Researcher: The target is the type I restriction enzyme R protein N-terminal domain-containing protein from Porphyromonas.

Target sequence: MKPLHLPSYPALIEEQSGRSVIYDVYRQSMVALTPEEWVRQHFLHYLSDHLGYPRLSIQVESLVASSIRQDRFDAMIYGPGGRVLALIECKAPEVPLSQDTVNQISRYNAHYHAPLLMMTNGLTHLVLQIDYATATAKPLAEIPSYQRALDILQTSKV

Starting minibinder: SAAERLREAIESGDYERTVDAAEEAADEAEEEDNTALVILGVILKYVVRKMREAAEEYGTGSPEFRRAFRRLARQLRFALRRIEETLEEEARQ

The two are predicted to dock like this:
Amino acid sequence: MKPLHLPSYPALIEEQSGRSVIYDVYRQSMVALTPEEWVRQHFLHYLSDHLGYPRLSIQVESLVASSIRQDRFDAMIYGPGGRVLALIECKAPEVPLSQDTVNQISRYNAHYHAPLLMMTNGLTHLVLQIDYATATAKPLAEIPSYQRALDILQTSKV
Amino acid sequence: SAAERLREAIESGDYERTVDAAEEAADEAEEEDNTALVILGVILKYVVRKMREAAEEYGTGSPEFRRAFRRLARQLRFALRRIEETLEEEARQ
Repeated sequence: MKPLHLPSYPALIEEQSGRSVIYDVYRQSMVALTPEEWVRQHFLHYLSDHLGYPRLSIQVESLVASSIRQDRFDAMIYGPGGRVLALIECKAPEVPLSQDTVNQISRYNAHYHAPLLMMTNGLTHLVLQIDYATATAKPLAEIPSYQRALDILQTSKV
Repeated sequence: SAAERLREAIESGDYERTVDAAEEAADEAEEEDNTALVILGVILKYVVRKMREAAEEYGTGSPEFRRAFRRLARQLRFALRRIEETLEEEARQ
């Protein structure tokens, strides 16, 4: 596996029928170990183990309801009261984050109106804060802690 | 244009016209190959959702709705101004 710009953690990796699988604590199951899955697992563990995001607030593999196509994002984070705090999109390390990446997660956000959009390929991380009251979007200098994200959610009222 | 129709709808003060025009402008902005416009389209749809929630909660004939509509229409104008500025910037490039 390619080294990431994320903290390591003691990942549980097994071989099942000649294929590598990794334990996903958020889905409570073994999943196929791909380069993108490696990034997702490391990013989610960084959020929960280092930045204070509760593991139970993180939901992986959700289908976005759409009348056009089956849309999907990698994970979302719930805040208090079941409000969506953030959407998360992960890419394999060899895939650069691009304008298309931002456009894709932004279109998914039409269904959730999260104040935070988090994108990573495990080497580069981009977090956009959406302010619905002022109709602005800005990149954050670093991935916010859970408490900082809650403060953002509280002040993003319309 | 969708932006012009939205501006006219907001000035009219008509709820149905405003939400219809805002959704059209949002759909158009989301189709653009410009990240700022895509995000602004999503923001327009958020404000429309809030308008519909206010209409459902208070009824469109109530003073509570009228206050909510004025506040939310202001947010539509902010987003519309940013859409117009972004389109002007694209035209100069």

Modeller: All structures and outcomes here are computed rather than measured, so real binding may differ.

Researcher: V38D: keep or toss?

Modeller: Toss; predicted binding is far worse. The binder's Val38, on helix 3, rests against target Asn103 and Arg107. With aspartate, no reliable binding arrangement emerges, probably because burying a charge there is costly, even beside an arginine.

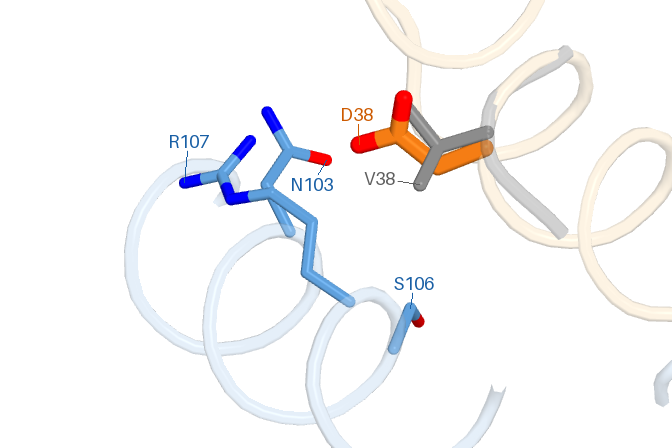
V38D, with the old side chain gray, the new one orange, and target Asn103, Ser106 and Arg107 blue. Here and below, any dashes link polar atoms that lie close in one sampled model; the description keeps to bonds found in a majority of the models.

Researcher: Imagine the starting design with only T35G+R82K. How would affinity compare?

Modeller: Lower, by prediction. Binder Thr35 touches target Val102 and hydrogen-bonds to Asn103, while binder Arg82, on helix 4, bonds to the target backbone at Thr134 and Ala135. Glycine removes a side chain and lysine offers fewer bonding geometries, but the mutant's placement is uncertain and neither mutation can be singled out.

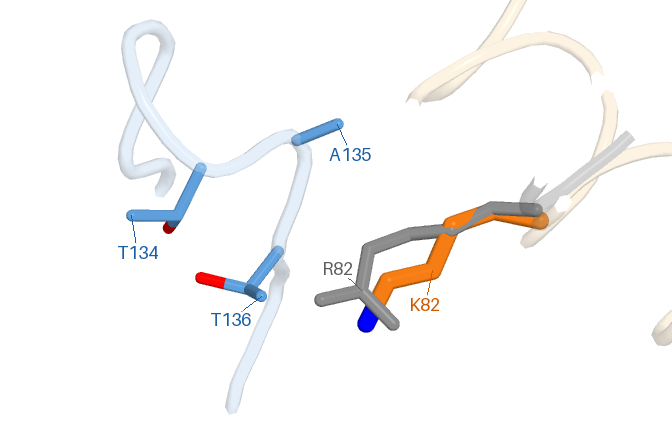
R82K with target Thr134, Ala135 and Thr136.

Researcher: Would E30L make a stronger or weaker binder?

Modeller: Much stronger, as modelled, so it becomes the current lead. On binder helix 2, Leu30 keeps glutamate's backbone hydrogen bond to target Arg107 and adds contact with Ala110. Covering that small nonpolar side chain plausibly explains the gain. Elsewhere, binder Asp33 gains a backbone bond to target Asn103, and binder Leu40 loses contact with target Ala135.

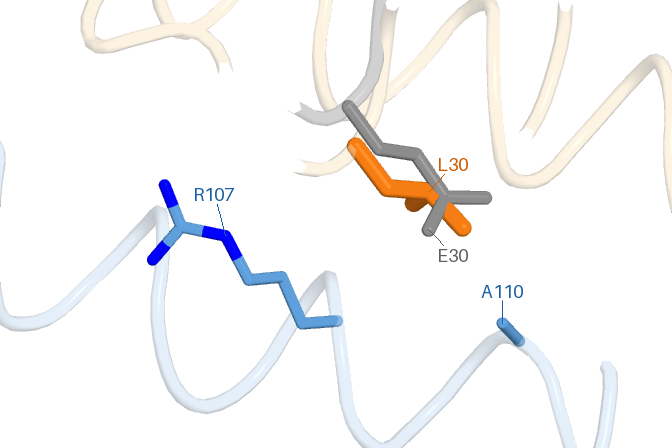
E30L with target Arg107 and Ala110.

Researcher: How does R82V look for binding?

Modeller: Poor; predicted binding deteriorates sharply, with no dependable placement on the target. Valine cannot reproduce the hydrogen bonds from binder Arg82 to the backbone of target Thr134 and Ala135, and in this design it seems nothing makes up for them.

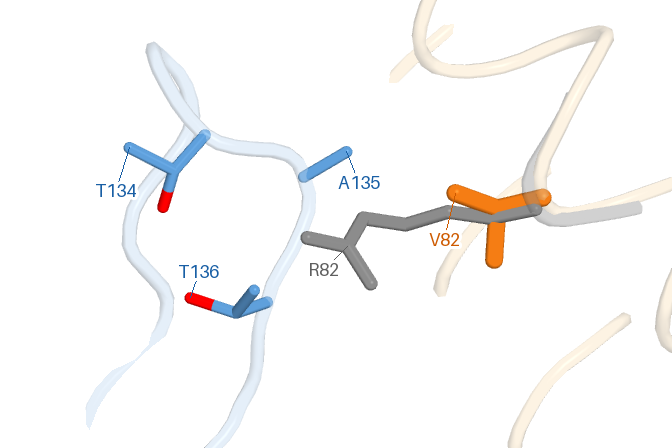
R82V with target Thr134, Ala135 and Thr136.

Researcher: Should T35R+L72H bind worse than the current lead?

Modeller: Yes, far worse in the prediction. Binder Arg35 lies against target Gln99 and Val102 but lacks threonine's hydrogen bond to Asn103. On binder helix 4, His72 loses leucine's faint contact with target Val158, and the binder's Gln75 also leaves that residue. Either mutation could be responsible.

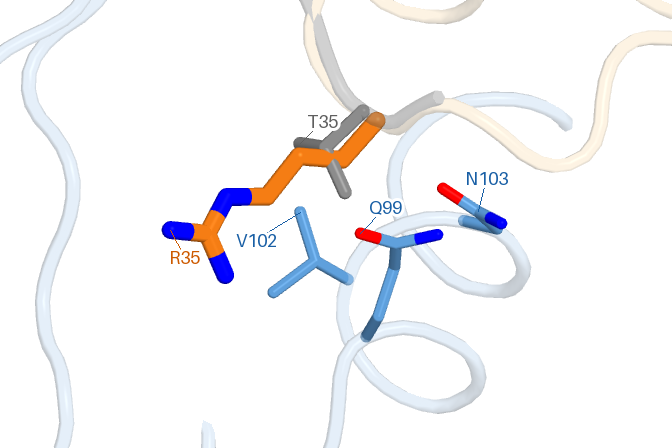
T35R with target Gln99, Val102 and Asn103.

Researcher: Keep or toss V38I+I39N?

Modeller: Keep; computed binding improves, and both join the current lead. Binder Ile38 retains valine's contacts with target Asn103 and Arg107 and also reaches Ser106. Binder Asn39 still meets target Ile130 and Ala137 while adding a hydrogen bond to Ser106, so an amide may suit this partly polar spot. This mutant alone cannot divide the credit. Nearby hydrogen bonds also rearrange, and binder Asp33 comes close to the like-charged target Asp100.

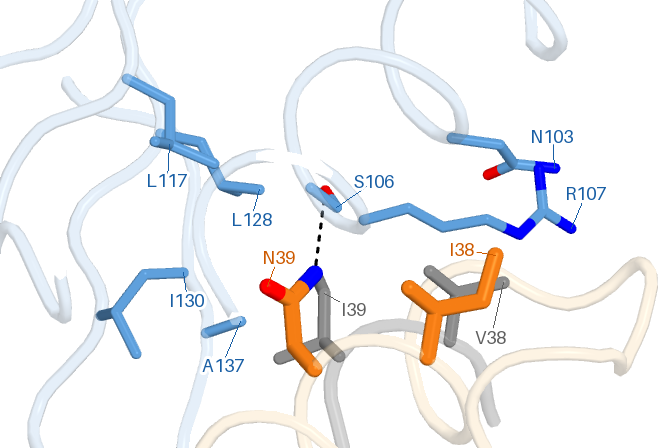
V38I+I39N with target Asn103, Ser106, Arg107, Leu117, Leu128, Ile130 and Ala137.

Researcher: Suppose only I38H is added. How does affinity compare?

Modeller: Expected affinity is much lower. Binder Ile38 fits against the target helix at Asn103, Ser106 and Arg107, whereas histidine yields no convincing complex. Together with the aspartate result, this suggests the site prefers a branched, nonpolar side chain.

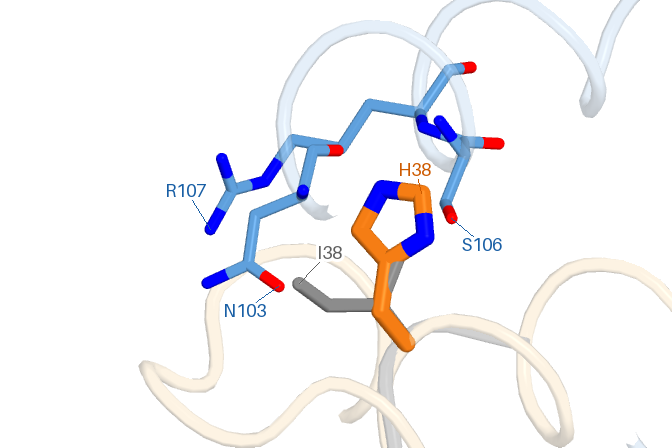
I38H laid onto the earlier design's pose, with target Asn103, Ser106 and Arg107.

Researcher: With N39I, is the binder stronger or weaker?

Modeller: Weaker, by prediction. Restoring isoleucine preserves contact with target Ile130 and Ala137 but removes the hydrogen bond to Ser106. Since binder Ile38 stays, this isolates a benefit from Asn39, probably through that bond.

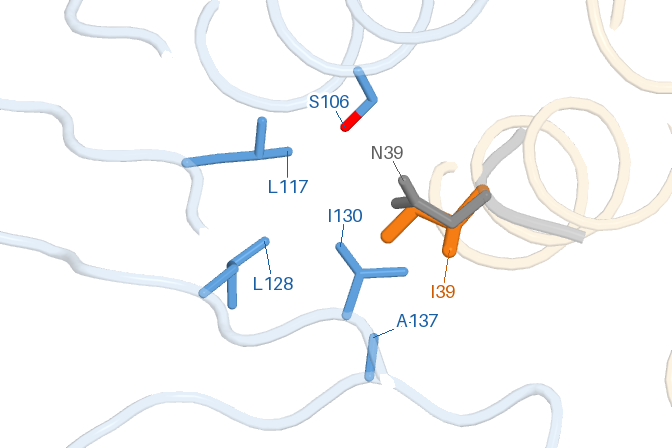
N39I with target Ser106, Leu117, Leu128, Ile130 and Ala137.

Researcher: How does V42A+I43A look?

Modeller: Poor; modelled binding declines. On binder helix 3, position 42 loses target Asn109, and position 43 loses target Ile130 and Tyr132. Binder Asn39 also loses its contacts. New backbone bonds to target His113 apparently cannot replace the packing of the larger side chains, though each mutation's share is unclear.

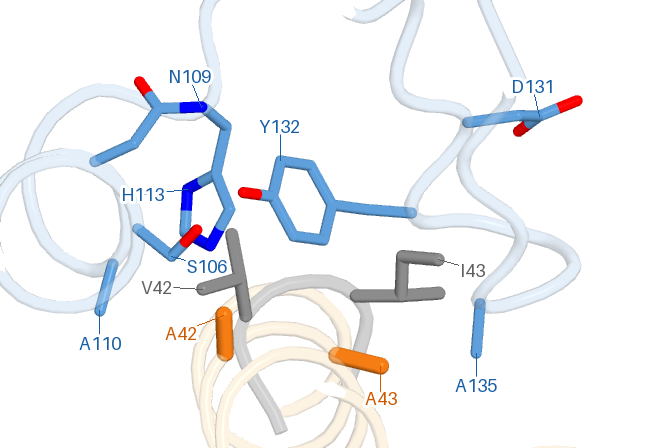
V42A+I43A with target Ser106, Asn109, Ala110, His113, Asp131, Tyr132 and Ala135.

Researcher: Should we expect R49K to bind worse than the current lead?

Modeller: No, it is predicted to bind about the same. Binder Arg49 touches and hydrogen-bonds to target His113. Lysine keeps the contact without the bond, suggesting that the bond adds little. Arg49 stays.

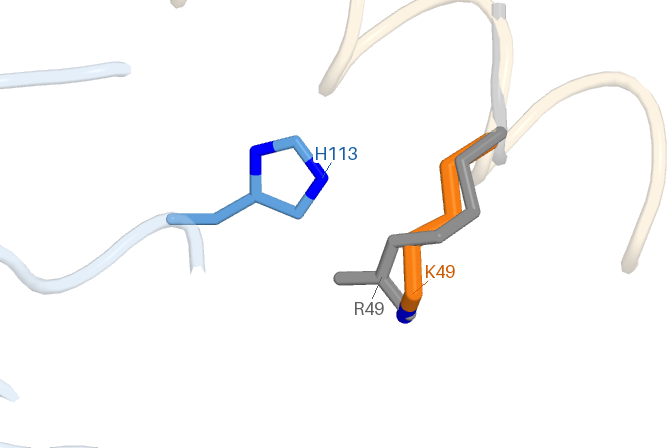
R49K with target His113.

Researcher: Is I43S one to keep or toss?

Modeller: Toss; predicted binding falls steeply. Binder Ser43 bonds to the backbone of target Tyr132 and still touches Ala135, but gives up isoleucine's packing against Ile130 and Tyr132. Binder Asn39 again loses its bond to target Ser106. Nonpolar bulk here seems to support neighbouring contacts as well as its own.

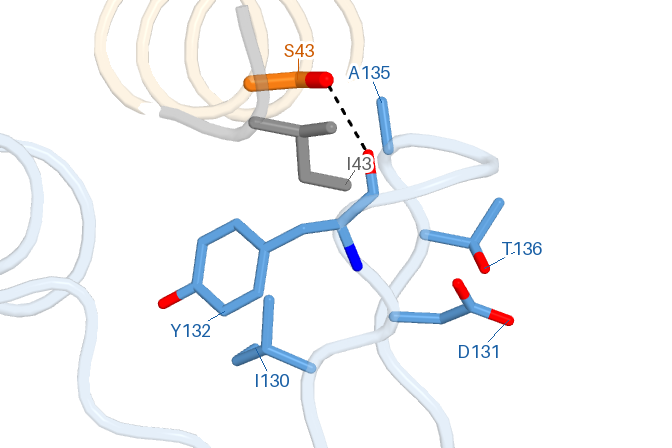
I43S with target Ile130, Asp131, Tyr132, Ala135 and Thr136.

Researcher: Picture the current lead with just F78I. Where does its affinity stand?

Modeller: Higher, as computed, so F78I is carried forward. On binder helix 4, Phe78 lies against target Thr134, whereas Ile78 only grazes Ala133, Thr134 and Ala135. Binder Arg82 gains contact with target Thr136, but these small shifts do not clearly explain the improvement.

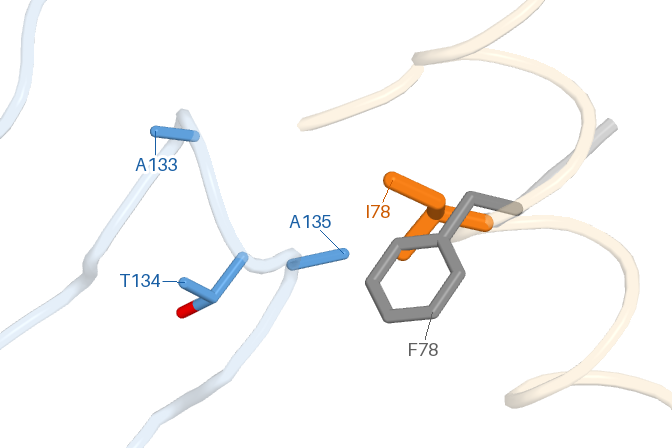
F78I with target Ala133, Thr134 and Ala135.

Researcher: Would you call A79V stronger or weaker?

Modeller: Neither; predicted binding is comparable, and binder Ala79 stays. Both side chains merely brush target Ala135. A new hydrogen bond from binder Gln75 to the backbone of target Ala133 brings no evident benefit.

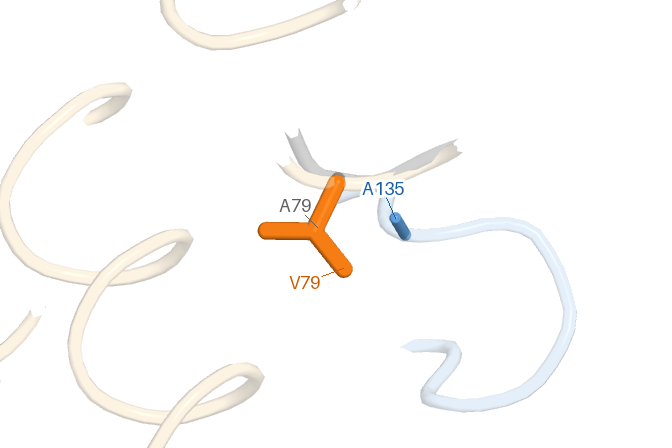
A79V with target Ala135.

Researcher: What is the outlook for Q75I+R82T?

Modeller: Unremarkable; modelled binding is about unchanged, so neither is adopted. Binder Thr82 loses arginine's bonds and has no stable target contact. Binder Ile75 keeps glutamine's contact with target Val158 and adds Ala133, while binder Leu72 and Ile78 settle against target Val158 and Ala135, respectively. That extra nonpolar packing may offset losing Arg82.

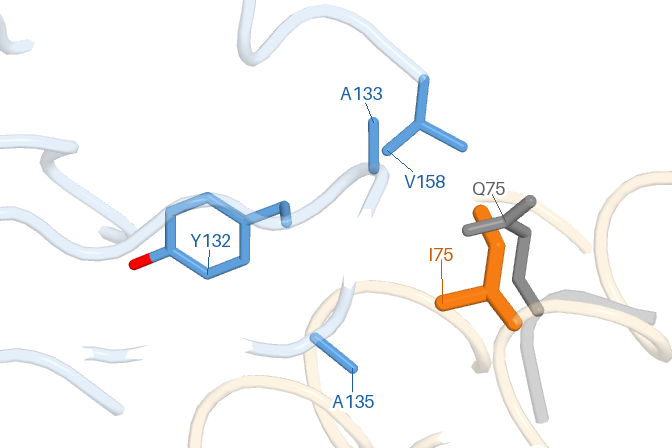
Q75I with target Tyr132, Ala133, Ala135 and Val158.

Researcher: Would L72S bind worse than the current lead?

Modeller: No, expected binding is about the same, and Leu72 stays. This binder residue only skims target Val158, so serine has little contact to lose. That hints that T35R was the problem in T35R+L72H, although histidine need not behave like serine.

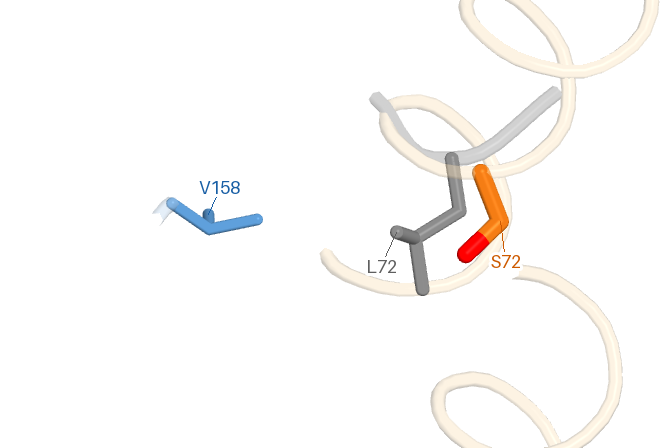
L72S with target Val158.

Researcher: Which design ranks best overall?

Modeller: The one carrying E30L+V38I+I39N+F78I. It is predicted to bind far better than the start, with a confidently modelled interface.

Its sequence: SAAERLREAIESGDYERTVDAAEEAADEALEEDNTALINLGVILKYVVRKMREAAEEYGTGSPEFRRAFRRLARQLRIALRRIEETLEEEARQ

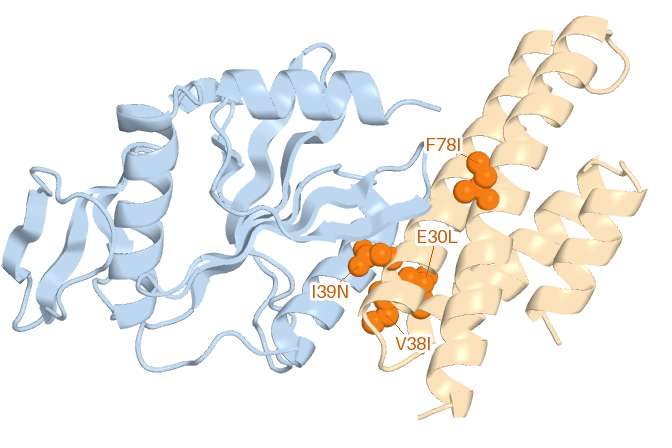
The final complex, with the target pale blue, the binder pale orange and side chains that differ from the start as orange spheres.

Researcher: What does this target want from a binder?

Modeller: The predictions favor branched, nonpolar side chains along binder helix 3: Ile38 against target Asn103, Ser106 and Arg107, Ile43 against target Ile130, Tyr132 and Ala135, and probably Val42 between them. They also favor binder Asn39 bonding to target Ser106, binder Leu30 covering target Ala110, and isoleucine over phenylalanine at binder position 78.

At the edges, binder Thr35 seems worth keeping for its bond to target Asn103, as does binder Arg82 for its bonds to the target backbone, unless added packing compensates. Binder positions 49, 72 and 79 tolerate the substitutions tried. In the binder, the predictions argue against aspartate or histidine at 38, serine at 43, valine alone at 82, and shrinking 42 and 43 together.